# Nanobody substitutions against a DUF5655 domain-containing protein

The target is a DUF5655 domain-containing protein from Actinomycetota.

Target sequence: MPAWTCPNCQRRFARRGQGHECAPAMTVEEYFATGPPFERPVFEAVLEALRPLGPIHVEPVSVGIFLKRAQTFAQLRPMTRWVTLSFSLRREVRHPLITRKVIAHGGRYFHVVKLTGPDDLDEQIVDWLTEAYADAPD

Starting nanobody, numbered sequentially along the chain: EVQLVESGGGLVQPGGSLTLSCAASGFTFSIYFMAWYRQAPGKKRELVAGVTVTGRTIYMDSVKGRFTISRDNAKNSVYLQMNSLRAEDTAVYYCAARLRRYIGKLYWGQGTLVTVSS

Structure prediction before any mutation:
């Protein structure tokens, strides 16, 4: 898989000059040294659910956590009282858990769900994340 | 007690076909995600294909177009039809279930060996 390393932030992307949140990657421990305490349990629940699928590159930056194969297939961003979980599929899904507008770009459909805690991570969301992982280029 | 029993592994030449079967018991089969994983020598176990409760199938790119997963809820069984087999498909294949009560945990079968060799 060809990849491009941004000369400013040193992070890797699928395409040269790809638009991104241009900030250095952090370690997981650096990321969770600040920010809202409720975020880490949500992240850990998501990662545990996805662990059996195969390799995942976890890339925290100042604005959130990107979950990647060659490309980002999911990301977590903290809000005031919940974590926003987004994931890309090759199809548009209409479902009550997906309350924000689905954004189509480049043959991908970006979906967003809200997680107020680890218990909000249910089987339906894990199925979508599994599909997103399988759909991602390696 | 959850049980998953794989069968159908064996030796096959490149370009050949095999059908793997997994018989499940000890849970309400029809309402859980089922999958096939494989582990090649010296590698981590990896997802091959999955089938959701609603019947939607998920395939890793390495097997898309060659493998077909299916489930038969009446027989509590999941199948993997493997066509156009290649040497790199050689692995122990495992049936797996993600039970709703234990989200984030998979239950595994004992595995069945598939060897693709000339």
């Amino acid at each position: 898989m060809p990849a491009w390393t941004c000369p400013n932030c040193q992070r890797r992307f699928a395409r040269r000059g790809q638009g991104h949140e241009c900030a250095p990657a952090m370690t997981v421990e650096e990321y969770f040294a600040t920010g809202p305490p409720f975020e880490r349990p949500v992240f850990e629940a998501v990662l545990e659910a996805l662990r059996p699928l195969g390799p995942i590159h976890v890339e925290p930056v100042s604005v959130g956590i990107f979950l990647k194969r060659a490309q980002t297939f999911a990301q977590l961003r903290p809000m005031t009282r919940w974590v926003t979980l987004s994931f890309s599929l090759r199809r548009e899904v209409r479902h009550p858990l997906i309350t924000r507008k689905v954004i189509a770009h480049g043959g991908r459909y970006f979906h967003v769900v809200k997680l107020t805690g680890p218990d909000d991570l249910d089987e339906q969301i894990v199925d979508w994340l599994t599909e997103a992982y399988a759909d991602a280029p390696d | 007690e959850v049980q998953l029993v794989e069968s159908g592994g064996g030796l096959v030449q490149p370009g050949g076909s095999l059908t793997l079967s997994c018989a499940a018991s000890g849970f309400t089969f029809s309402i859980y995600f089922m999958a096939w994983y494989r582990q090649a020598p010296g590698k981590k176990r990896e997802l091959v294909a999955g089938v959701t409760v609603t019947g939607r199938t998920i395939y890793m790119d390495s097997v898309k177009g060659r493998f077909t997963i299916s489930r038969d809820n009446a027989k509590n069984s999941v199948y993997l039809q493997m066509n156009s087999l290649r040497a790199e498909d050689t692995a122990v294949y495992y049936c797996a279930a993600r039970l709703r009560r234990y989200i984030g945990k998979l239950y595994w079968g004992q595995g069945t060996l598939v060897t693709v060799s000339s």

Every structure and binding outcome here is a computed prediction, not a measurement.

## CDR3 and the target's acidic helix

Does changing the binder's Arg98 to Val favour or disfavour binding?

It is predicted to disfavour binding. In CDR3, Arg98 rests against the target's Val126 and forms a salt bridge with Asp127. Valine has neither the reach nor the charge for that bridge, and the mutant cannot be placed reliably. The starting design remains the template, the best design so far.

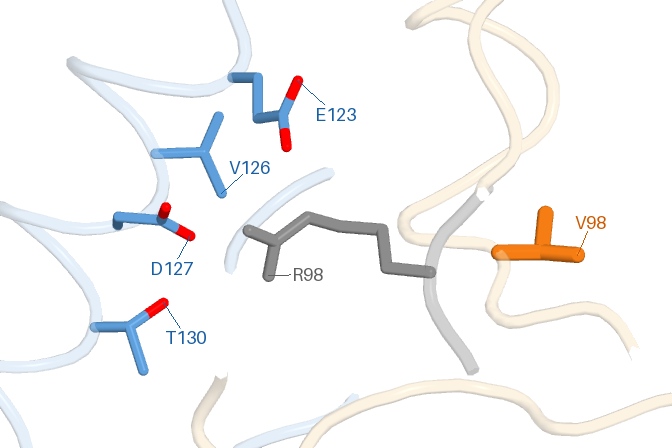
Arg98 to Val, with the old side chain gray, the new one orange, and target residues Glu123, Val126, Asp127 and Thr130 blue. Here and below, any dashes link polar atoms that lie close in one sampled model; a bond that most other predictions lack is treated as absent in the text.

## CDR2 and CDR1 around the target's Thr130

Is Ile58 to Tyr expected to enhance or reduce affinity?

It is expected to reduce it. The binder's Ile58, in CDR2, lies against the target's helical Thr130 and Glu131. The mutant has no dependable bound structure, but a tyrosine ring may be too bulky here.

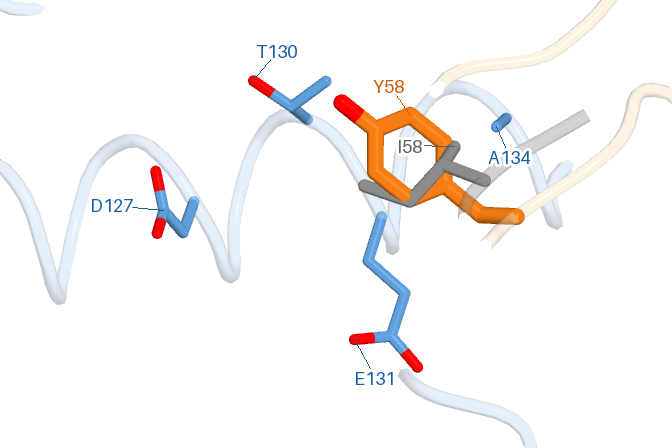
Ile58 to Tyr beside the target's Thr130, Glu131 and Ala134.

Is Ile58 to Val bad news for binding?

Yes, predicted binding suffers, and the docking is again uncertain. Valine is one carbon smaller and may fall short of the target's Thr130 and Glu131. With larger and smaller replacements both losing, isoleucine's size seems to suit this spot.

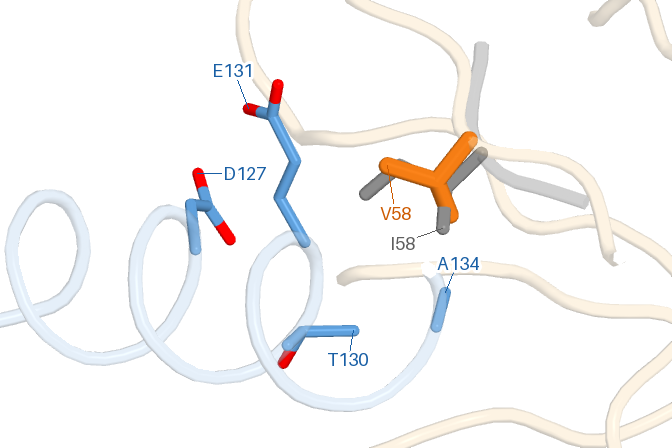
Ile58 to Val beside the target's Thr130, Glu131 and Ala134.

Is the Phe33 to Tyr mutant a stronger or weaker binder than the template?

Weaker, by prediction. Phe33, in CDR1, only grazes the target's Glu123, Asp127 and Thr130. An added hydroxyl might be awkward to bury, but the mutant yields no trustworthy complex to show this.

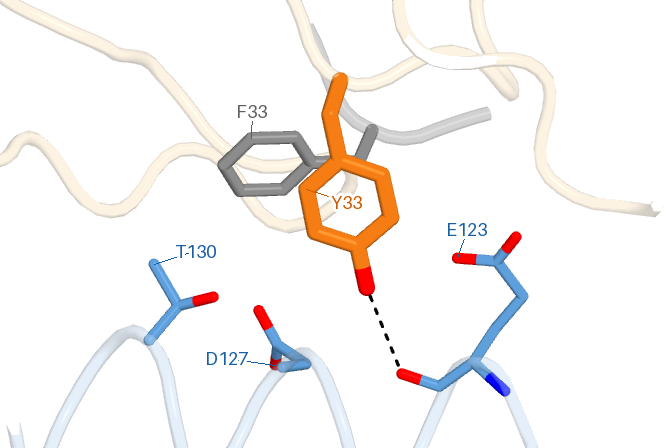
Phe33 to Tyr near the target's Glu123, Asp127 and Thr130.

Does Phe33 to Leu favour or disfavour binding?

It disfavours modelled binding and leaves the nanobody's placement unclear. Leucine stays hydrophobic but gives up the ring. The light contacts of Phe33 do not explain the loss, though its plain ring may support neighbouring binder residues.

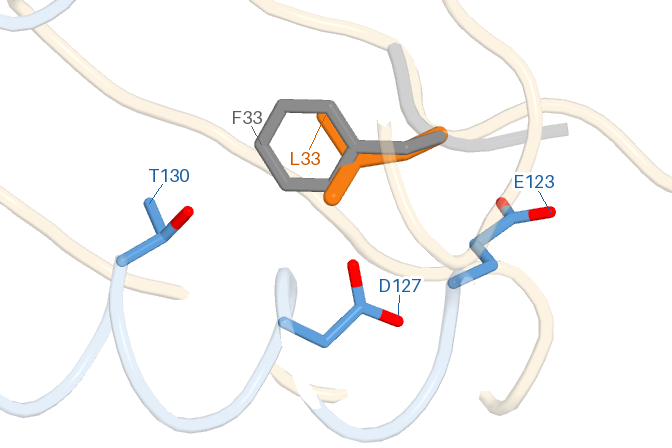
Phe33 to Leu, overlaid on the template's pose, near the target's Glu123, Asp127 and Thr130.

## CDR3 at the target's Pro52

Should Leu106 to Phe enhance or reduce affinity?

It is expected to enhance it. This CDR3 position sits against the target's Pro52 both before and after the substitution. Aromatic faces stack well on proline rings, which may make the same contact more favourable. Phe106 joins the template.

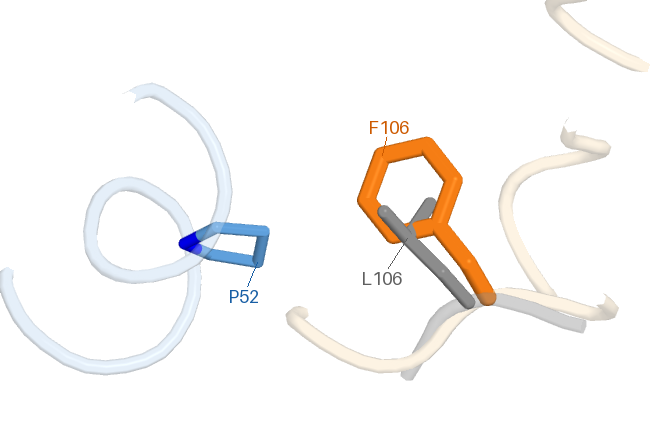
Leu106 to Phe beside the target's Pro52.

## The CDR loops along the acidic helix

Does the binder's Thr52 to Arg spell trouble for binding?

Yes, predicted binding falls sharply. Thr52, in CDR2, touches the target's Asp127. Although arginine could in principle pair with that acid, no convincing complex emerges. A long, charged side chain may be hard to accommodate so close to the helix.

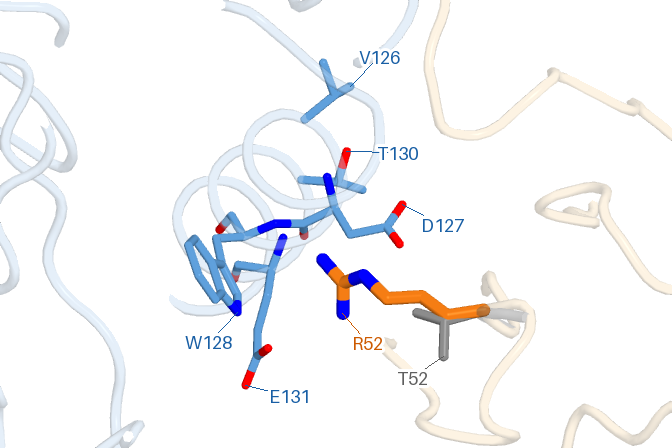
Thr52 to Arg, overlaid on the template's pose, near the target's Asp127, Trp128, Thr130 and Glu131.

Do Arg56 to Asn and Tyr59 to Phe together make a stronger or weaker binder?

A far weaker one is predicted, with no settled placement. In CDR2, Arg56 leans on the target's Arg91 despite their like charges, while Tyr59 just brushes Ala134. Asparagine would remove that repulsion but might also sacrifice packing, and phenylalanine drops a hydroxyl. Neither substitution can be blamed alone.

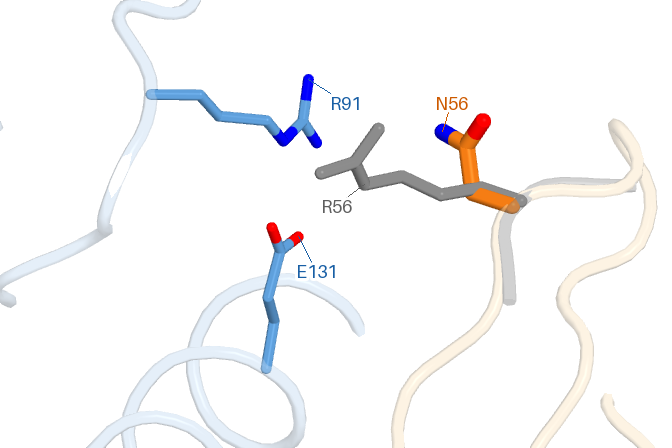
Arg56 to Asn, overlaid on the template's pose, near the target's Arg91 and Glu131.

Does combining Thr52 to Phe with Ile103 to Leu favour or disfavour binding?

It strongly favours predicted binding, and both substitutions enter the template. Where threonine met only the target's Asp127, Phe52 covers Asp127, Thr130 and Glu131. In CDR3, position 103 keeps the target's Val126 and trades Ala49 for Asp122 and Glu123.

Elsewhere, the binder's Ile58 reaches the target's Ala134, its Asp61 meets Asp138, and its Arg100 gains a salt bridge to Glu123, while its Arg98 leaves Val126. Broader coverage of the helix probably helps, but the credit belongs to the pair.

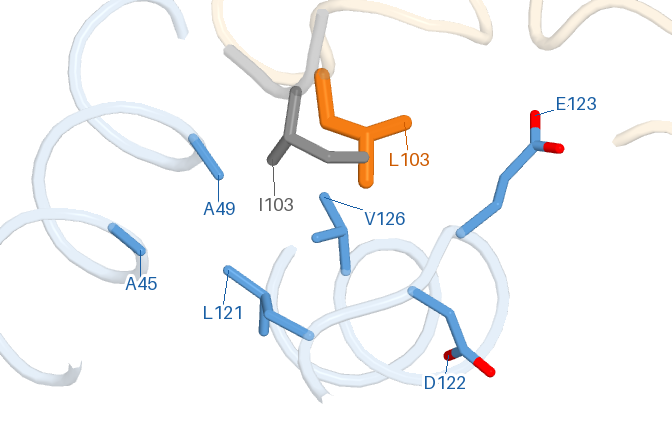
Ile103 to Leu among the target's Ala49, Asp122, Glu123 and Val126.

Is Phe52 to His expected to raise or lower affinity?

It is expected to lower it greatly, and the bound arrangement becomes uncertain. The binder's Phe52 probably uses the nonpolar portions of the target's Asp127, Thr130 and Glu131, which a smaller, more polar ring would cover less well.

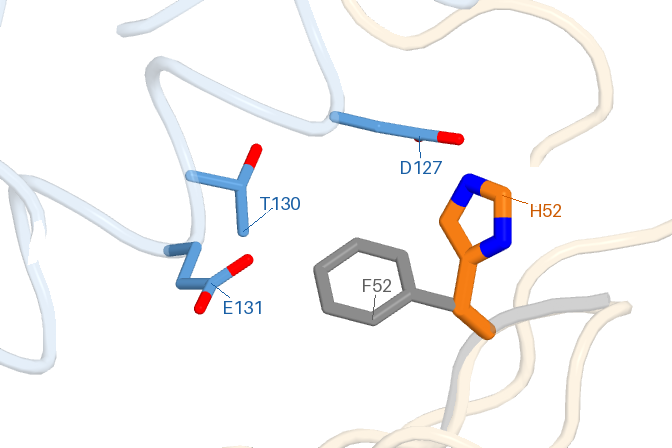
Phe52 to His, overlaid on the template's pose, beside the target's Asp127, Thr130 and Glu131.

Are Leu103 to Tyr and Gly104 to Val, made together in CDR3, bad news for binding?

Yes, computed binding suffers badly. Tyr103 keeps the target's Val126 but leaves Asp122 and Glu123 for Ala49 and Leu121, hydrogen bonding to the Leu121 backbone. Val104 presses on the target's Glu48 and Ala49, which glycine hardly reached, and the binder's Asp61 parts from Asp138. The added bulk may shift the nanobody, or the loop may need glycine's flexibility; the two effects are not separated.

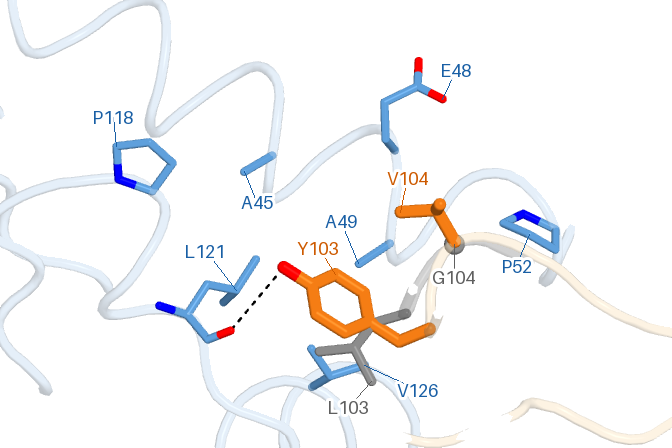
Leu103 to Tyr and Gly104 to Val near the target's Glu48, Ala49, Leu121 and Val126.

Is a mutant with Phe33 to Tyr and Arg56 to Lys stronger or weaker than the template?

Much weaker in the prediction, with no reliable docking. In this template, Phe33 skims the target's Thr130, and Arg56 lies against Arg91 while forming a salt bridge with Glu131. Lysine keeps the charge but lacks arginine's flat, stackable end. Tyr33 already lost on an earlier template, so lysine's share is unclear.

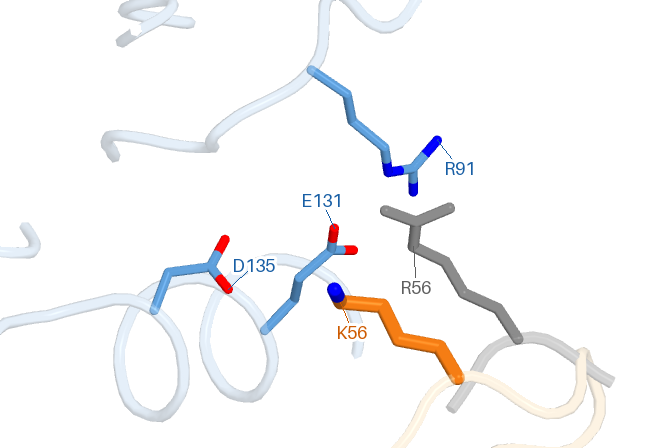
Arg56 to Lys near the target's Arg91, Glu131 and Asp135.

Does pairing Tyr59 to Arg with Arg98 to Lys favour or disfavour binding?

It heavily disfavours modelled binding, leaving the complex poorly defined. The template's Arg98 bridges to the target's Glu123 and Asp127, which lysine may struggle to span. However, Arg59 also puts a charge where tyrosine lightly met the target's Ala134, so either substitution could be responsible.

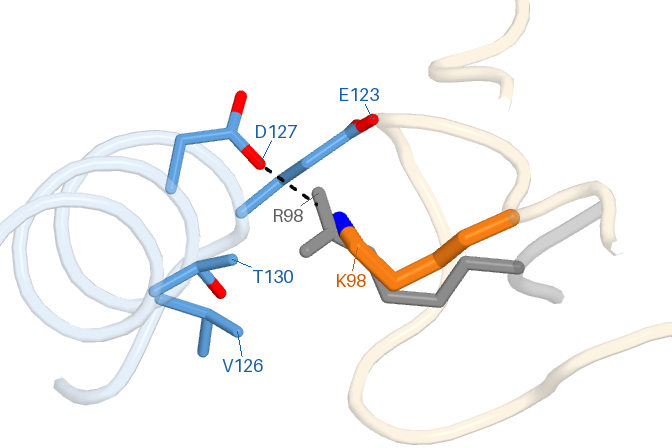
Arg98 to Lys beside the target's Glu123, Val126, Asp127 and Thr130.

## CDR3 away from the target surface

Is Tyr102 to Asn expected to enhance or reduce affinity?

It is expected to enhance it, and Asn102 is carried forward. Neither side chain holds a steady contact with the target, and the binder's Asp61 stops packing against Asp138. The contacts do not explain the gain; an effect on loop shape is possible.

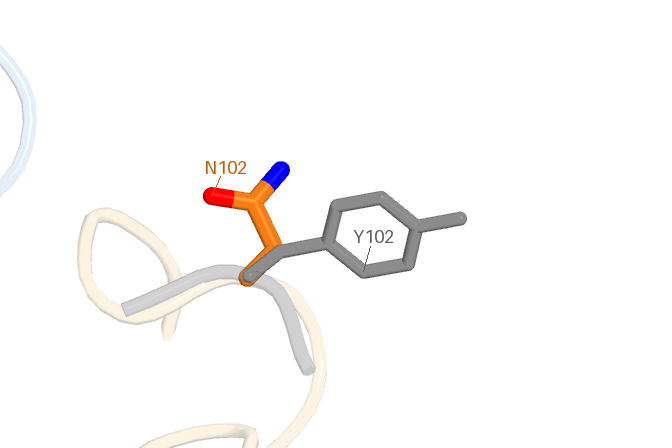
Tyr102 to Asn, with no target residue near enough to be drawn.

## CDR2 against the helix face

Is Phe52 to Leu bad news for binding?

Yes, predicted binding drops steeply, although leucine still touches the target's Asp127, Thr130 and Glu131. The binder's Arg98 loses its salt bridge to Glu123 and gains a hydrogen bond to Thr130, while its Arg56 and Arg100 settle against Glu131 and Glu123, respectively. The flat ring probably fits the helix better and may help keep Arg98 aligned.

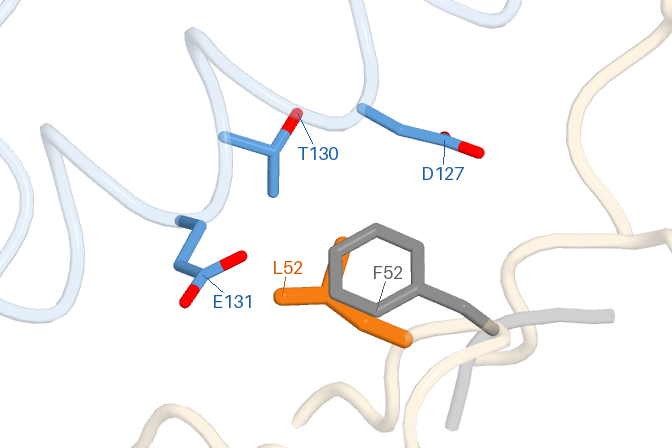
Phe52 to Leu beside the target's Asp127, Thr130 and Glu131.

## The whole interface

The best design carries Thr52 to Phe, Tyr102 to Asn, Ile103 to Leu and Leu106 to Phe. It is predicted to bind far better than the start, with a confidently modelled interface.

Its sequence: EVQLVESGGGLVQPGGSLTLSCAASGFTFSIYFMAWYRQAPGKKRELVAGVFVTGRTIYMDSVKGRFTISRDNAKNSVYLQMNSLRAEDTAVYYCAARLRRNLGKFYWGQGTLVTVSS

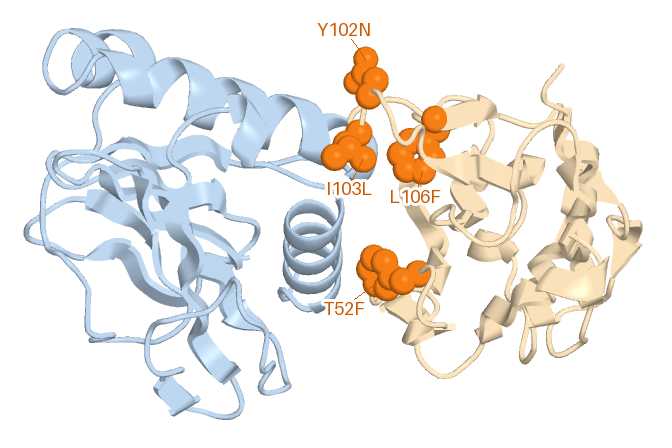
The final complex, with the target pale blue, the binder pale orange and the side chains that differ from the start as orange spheres.

What does this target want from a binder?

The predictions favour both positive charge and hydrophobic packing along its acidic helix. The binder's Arg98 pairs with the target's Glu123 and Asp127, and its Arg100 with Glu123. Its Phe52, Ile58, Leu103, Phe33 and framework Met60 supply the packing, with phenylalanine strongly preferred over histidine or leucine at 52. Over the target's Pro52, an aromatic Phe106 is favoured, and asparagine beats tyrosine at binder position 102 without steady contact.

The predictions argue against arginine at binder position 52, resizing Ile58, and replacing Phe33 or Arg98. Extra bulk at 103 and 104 and substitutions at 56 and 59 also look unfavourable, though these appear only in double mutants.